Side-chain replacements in a minibinder against archaeal RNase P component 2

The binder covers a surface of RNase P component 2 made up of two helices, part of a β-sheet and neighbouring loops, where exposed aromatic and aliphatic side chains lie among charged ones. It is an 80-residue, three-helix protein that meets the target mainly through helices 1 and 3. All structures and binding outcomes here are computed, and none is measured.

Target sequence: MGVKEFRHRYIVFEIDAPRAIERWELIKEFQRRASQMGLDQSDEIRPWLTAFQTNRGILRCSHCDKDKAIELLTSISEVGDDRVKISISTITTSGTIRKAKESL

Starting binder: MSKKEAHRIMSKYFNRAADAEVRVELAEEEMPGVSEEEYRRLKAELRSEIREALRFMNANRKLLSDSFIREFEFFARKHL

Predicted structure:
């Protein structure tokens, strides 16, 4: 069945930080960590930052990779050129983007 | 233009393209309740946002980090 044969999970997360965090700062650290964890091996199942605003976001991943995607998010403790310390925690997970957006 | 400002602007383009992708995903979740015409329109809007973002990104590649460029190019390749 088309695009929906590999099922997605959407992880809603929140960043606790002393300043607003920019998408590009997070993407840089996310890519580094995803590579270290082997989560960037397939373009189709690669974790993807679908939404990001006001230190909350949605990470899309394969349903099979949910636990590893949560590990990736929570393992990031510094971002940016100034290496600001942050803490990322998950709020909820969902099988649909509609339900995930309700938690933003 | 500074590297910091270029990243801030590119992040806005990225957000616009990502929002357009979410609208496509929402339509896919609602199908068959979304017409084929509406779905094509949403996909065309996504491609338009991506092309605008690529125009800015390519004009300013030296100001943007390689990892950020790679992430957006991966996203763009998926939809174009």
């Amino acid at each position: 069945m088309g695009v929906k044969e590999f099922r997605h999970r959407y992880i809603v997360f929140e960043i606790d930080a002393p300043r607003a965090i920019e998408r590009w700062e997070l993407i840089k650290e996310f890519q580094r960590r995803a590579s270290q964890m082997g989560l960037d091996q397939s373009d189709e199942i690669r974790p993807w930052l679908t939404a990001f605003q006001t230190n909350r976001g949605i990470l899309r991943c394969s349903h099979c990779d949910k636990d590893k995607a949560i590990e990736l998010l929570t393992s990031i403790s510094e971002v940016g050129d100034d290496r600001v310390k942050i803490s990322i925690s998950t709020i909820t997970t969902s099988g649909t983007i509609r339900k995930a957006k309700e938690s933003l | 233009m500074s590297k910091k400002e270029a990243h801030r602007i590119m992040s806005k383009y990225f957000n616009r393209a990502a929002d357009a992708e979410v609208r496509v995903e929402l339509a896919e979740e609602e199908m068959p309740g979304v017409s084929e015409e509406e779905y094509r329109r949403l996909k065309a809007e996504l491609r338009s946002e991506i092309r605008e973002a690529l125009r800015f990104m390519n004009a300013n590649r030296k100001l943007l980090s390689d990892s950020f460029i790679r992430e957006f190019e991966f996203f763009a390749r998926k939809h174009l």

Each step modifies the baseline, the best design so far, and only an improved variant succeeds it. Replacements are always in the binder, and target residues are identified as such.

1. S11L/F14L registers a predicted loss. In helix 1, L11 settles against target R23, which serine only grazed. L14 also touches R23 but gives up the phenylalanine's contacts with target I27 and W48, so the smaller side chain may cover this hydrophobic patch less well.

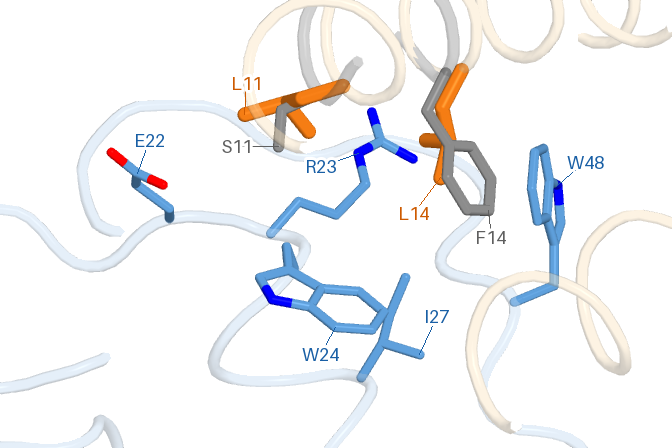
S11L/F14L near target R23, I27 and W48, with old side chains gray, new ones orange and target residues blue. Throughout, dashed lines are the polar contacts of just the one model drawn; some don't hold up in repeat predictions, and the text doesn't count them.

2. With E29S/E71W, predicted affinity decreases relative to the baseline. E29, late in helix 1, hydrogen-bonds to the backbone of target I97 and R98, whereas serine makes no lasting contact. In helix 3, W71 rests against target Q31, P47 and W48 but forfeits the glutamate's hydrogen bond to Q31 and salt bridge with target R46. Added bulk apparently fails to repay these polar losses.

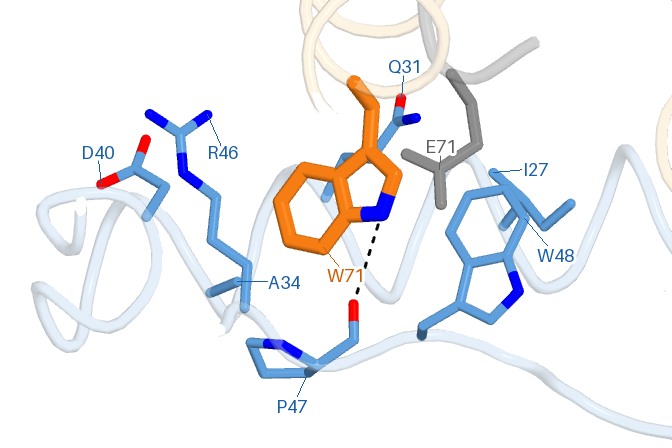
E71W beside target Q31, R46, P47 and W48.

3. Modelled binding of E29R/F74L is severely impaired, and the binder docks differently. R29 lies against target W24, away from the backbone that glutamate engaged, while L74 in helix 3 leaves target D43, R46 and W48 for I97. Arginine cannot accept hydrogen bonds from backbone amides, which may contribute to the rearrangement.

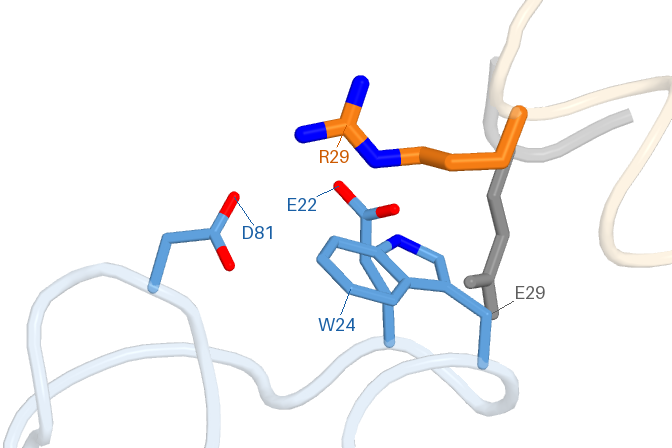
E29R with target E22, W24 and D81, the old binder superimposed on the new pose.

4. F14Y/F74R is predicted to be roughly neutral for binding and is not retained. Both positions lose contact with target W48, although Y14 keeps target R23 and I27. R74 forms a salt bridge with target D43 but approaches the positive target R46, so attraction and repulsion may offset each other.

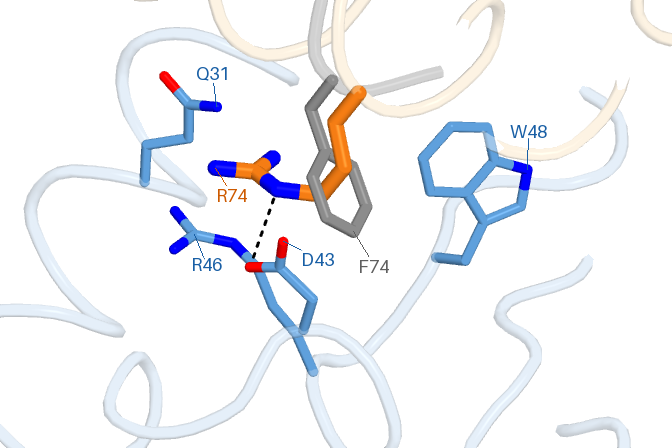
F74R among target D43, R46 and W48.

5. The computed outcome for S65D/F75Y is a gain, and the variant becomes the baseline. Loop residue S65 had no steady partner, whereas D65 forms a salt bridge with target K28. Y75 in helix 3 preserves aromatic packing against target W48. The new charge pair is a plausible cause, though neither replacement is tested alone.

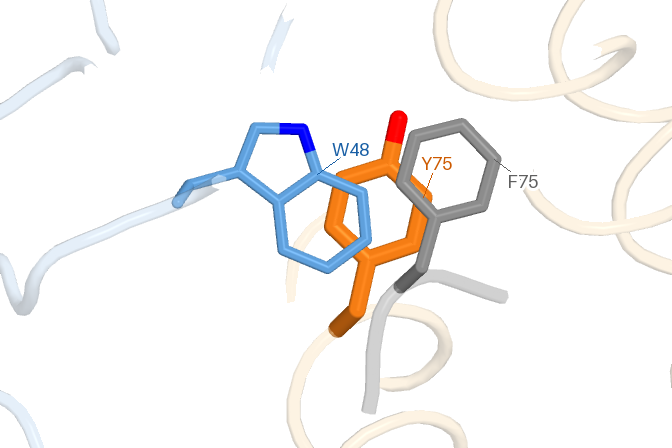
F75Y against target W48.

6. E21P/R70W registers a large predicted loss. Proline removes the salt bridge from E21 to target R60 and, lacking an amide hydrogen, may also distort helix 1. Position 70 in helix 3 has no steady target contact with either side chain, which makes position 21 the likelier cause.

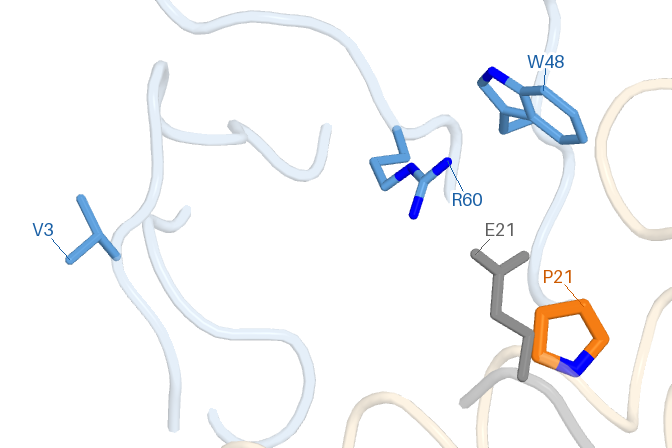
E21P near target W48 and R60.

7. H7F/S11Q/E21R lowers predicted affinity. F7 and Q11 both lie against target W24, but the hydrogen bond from S11 to its backbone disappears. R21 reaches target W48 while placing a positive charge beside target R60, presumably turning an attraction into a repulsion.

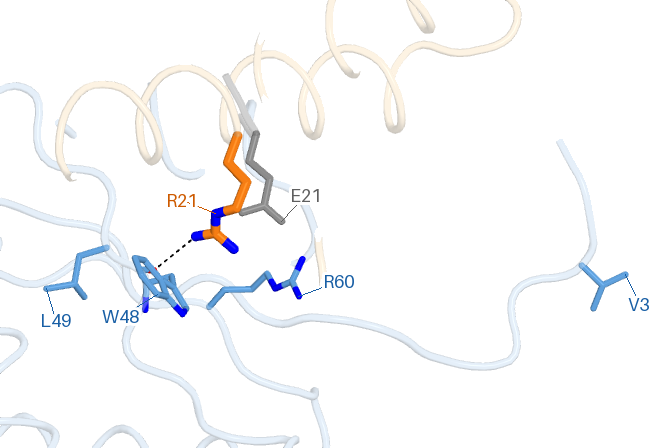
E21R beside target W48, L49 and R60.

8. Modelled binding of L26V/F74N is impaired. In helix 1, L26 fits against target I97, R98 and K101, whereas the shorter valine scarcely reaches I97. N74 likewise only brushes target R46, where phenylalanine covered both D43 and R46. Reduced packing at either site could account for the result.

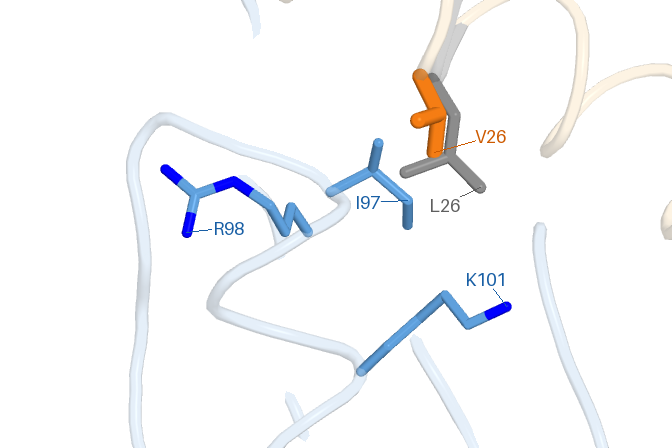
L26V facing target I97, R98 and K101.

9. E49L/F74R/Y75I is predicted to destabilize binding. Position 49 in helix 2 stays clear of the target, and R74 again pairs with target D43 close to R46. I75 still touches target W48, but without a ring. Since F74R was part of a neutral variant in step 4, suspicion falls tentatively on the other replacements.

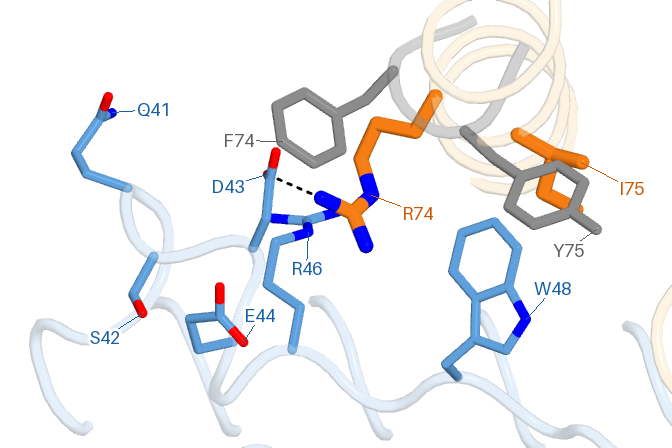
F74R/Y75I near target D43, R46 and W48.

10. The computed outcome for M10K/S11D/E37A is a large gain, establishing a new baseline. D11 keeps the serine's hydrogen bond to the backbone of target W24 and adds packing against target R23 and W24. A short carboxylate may suit the exposed amides at the start of this target helix. A37 in helix 2 makes no contact, and both K10 and D11 sit near like charges (target R23 and E22, respectively), so the contacts explain the gain only partly.

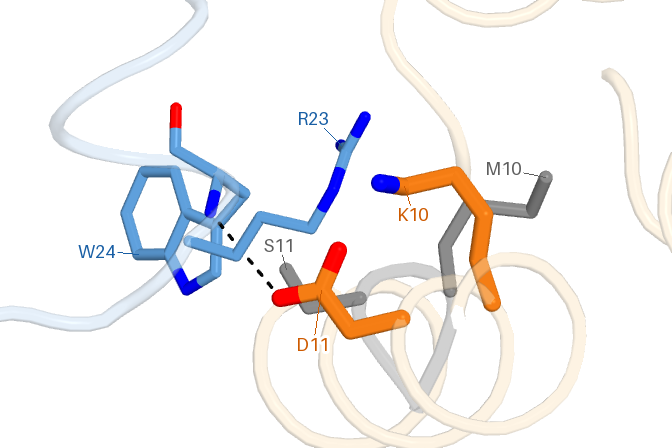
M10K/S11D beside target R23 and W24.

11. H7W/D11F registers a large predicted loss. W7 hardly meets target W24, against which histidine rested, and F11 touches W24 but cannot hydrogen-bond to its backbone. The binder shifts, and its R8 loses a salt bridge with target E22. This end of helix 1 appears to accommodate larger rings poorly.

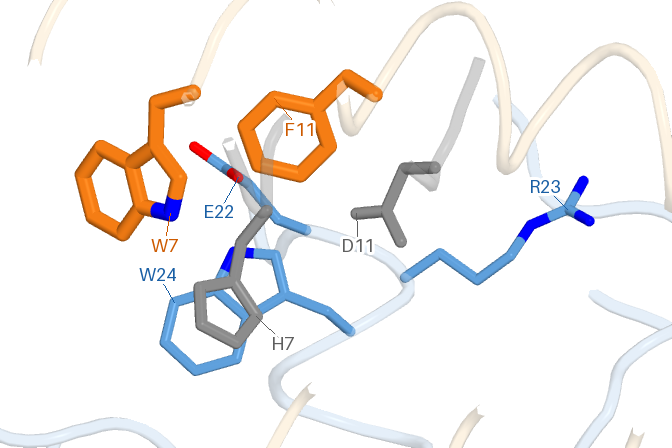
H7W/D11F near target E22, R23 and W24.

12. With E25Q/D65S, predicted affinity falls sharply, and the binder cannot be placed reliably. In the baseline, E25 in helix 1 hydrogen-bonds to target Y10 and pairs with target R60, while D65 pairs with target K28. Neutral side chains can form neither salt bridge. The starting design docks with S65, so the charge of E25 may matter more.

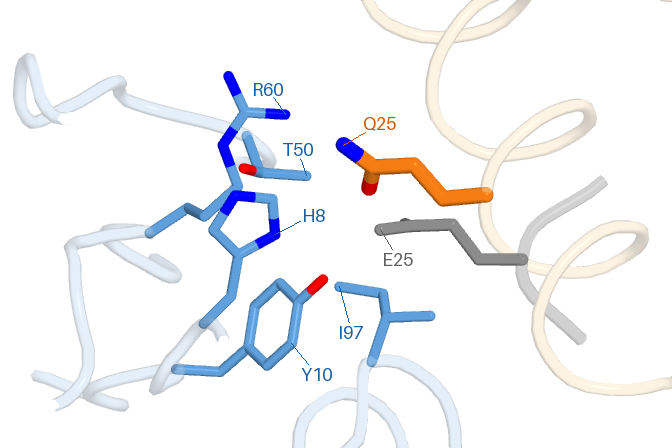
E25Q with target H8, Y10 and R60.

13. Modelled binding of R8G/E71G is severely impaired. G8 loses the salt bridge with target E22, and G71 loses the hydrogen bond to target Q31. Glycine also tends to destabilize helices, and here it enters both of those that face the target.

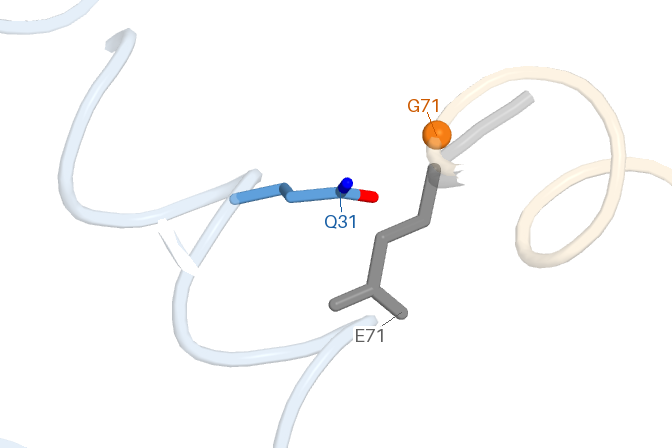
E71G beside target Q31, the old binder superimposed on the new pose.

14. D11E/E30T is predicted to destabilize binding strongly. E11 retains the hydrogen bond to the backbone of target W24 but no longer lies against target R23, and nearby binder residues H7 and R8 lose interactions. In the loop, T30 gives up a salt bridge with target R98. The extra methylene at position 11 may spoil a close fit, although the lost charge at position 30 could also be responsible.

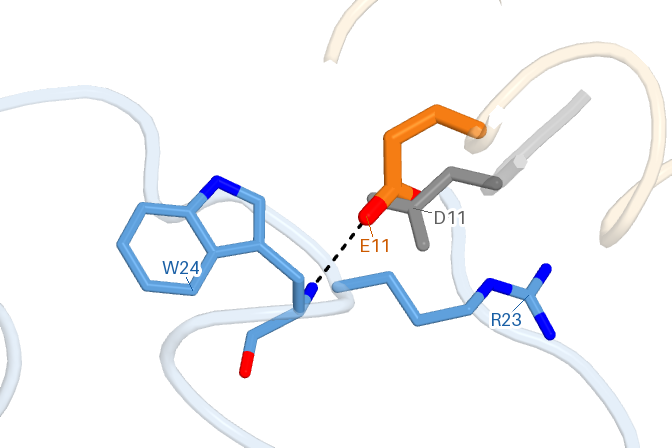
D11E beside target R23 and W24.

15. The computed outcome for R8Y/E29Q/F74H is a large loss, with no dependable binding mode. The replacements remove the charge that paired with target E22, the carboxylate that engaged the backbone of target I97 and R98, and the phenyl ring over target D43 and R46. Their separate effects cannot be resolved.

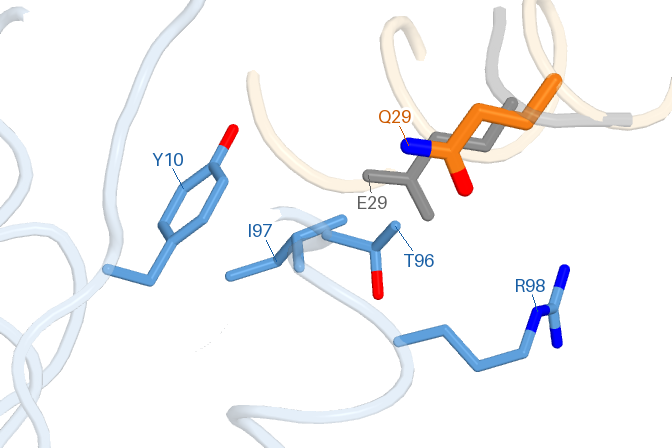
E29Q near target T96, I97 and R98, the variant superimposed on the earlier design's pose.

16. E21D/Y75I registers a large predicted loss. D21 hydrogen-bonds to target W48 instead of pairing with target R60, suggesting that this salt bridge needs the length of glutamate as well as its charge. I75 still contacts W48 but, as in step 9, offers no aromatic face.

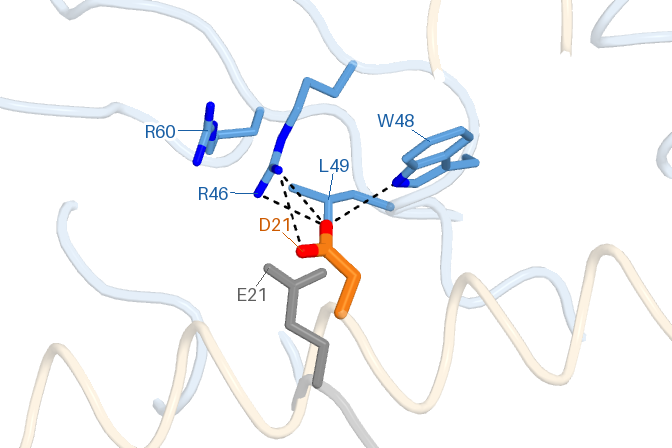
E21D near target W48 and R60.

17. M31E/M57L raises predicted affinity and is carried forward. Neither loop position 31 nor position 57 in helix 2 has a steady target contact, before or after. Elsewhere, binder K78 gains a hydrogen bond to the backbone of target D43, while binder F14 leaves target W48. Any benefit is probably indirect, and the contacts do not establish its cause.

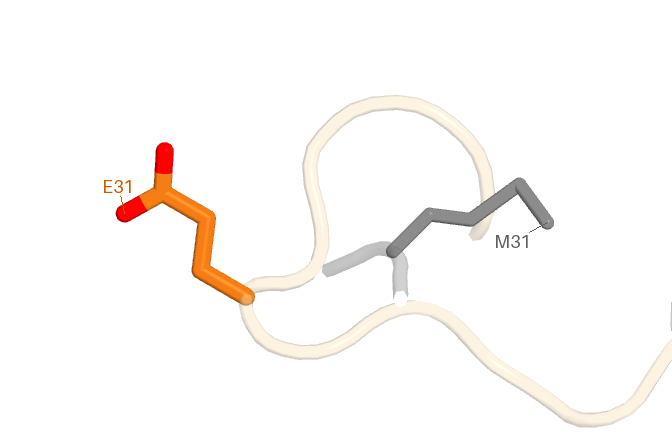
M31E, with no target residue close enough to draw and the old binder superimposed on the new pose.

The best design combines M10K/S11D/M31E/E37A/M57L/S65D/F75Y. It has a confidently modelled interface and is predicted to bind far better than the starting design.

Final binder: MSKKEAHRIKDKYFNRAADAEVRVELAEEEEPGVSEAEYRRLKAELRSEIREALRFLNANRKLLDDSFIREFEFYARKHL

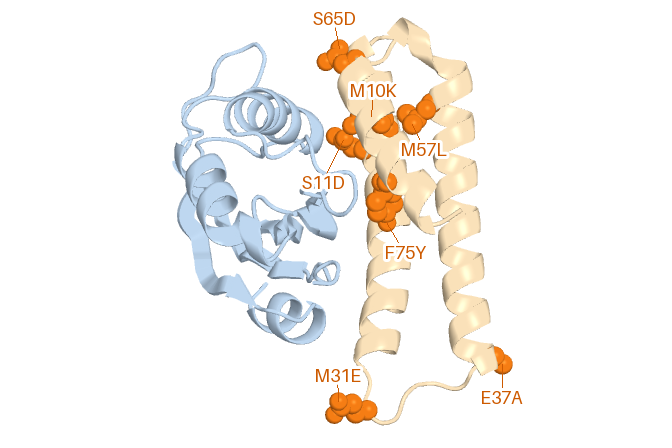
The final complex, with the target pale blue, the binder pale orange and side chains that differ from the start as orange spheres.

Because replacements always come in groups, preferences at single positions remain inferences. The predictions favor acidic side chains along helix 1: a short aspartate at position 11 for the backbone of target W24, glutamates at 21 and 25 for target R60 and Y10, and glutamate at 29 for the backbone of target I97 and R98. Binder R8 and D65 complement target E22 and K28, and E71 supplies a hydrogen bond to target Q31.

Between these polar anchors, the predictions favor leucine at binder position 26 against target I97, and aromatic rings in helix 3, with F68 over target W24 and I27 and with F72 and Y75 against target W48. Position 74 suits phenylalanine, though arginine may be tolerated. They disfavor neutralizing or reversing the acidic anchors, changing side-chain length at 11 or 21, enlarging H7, and introducing glycine or proline into the contacting helices.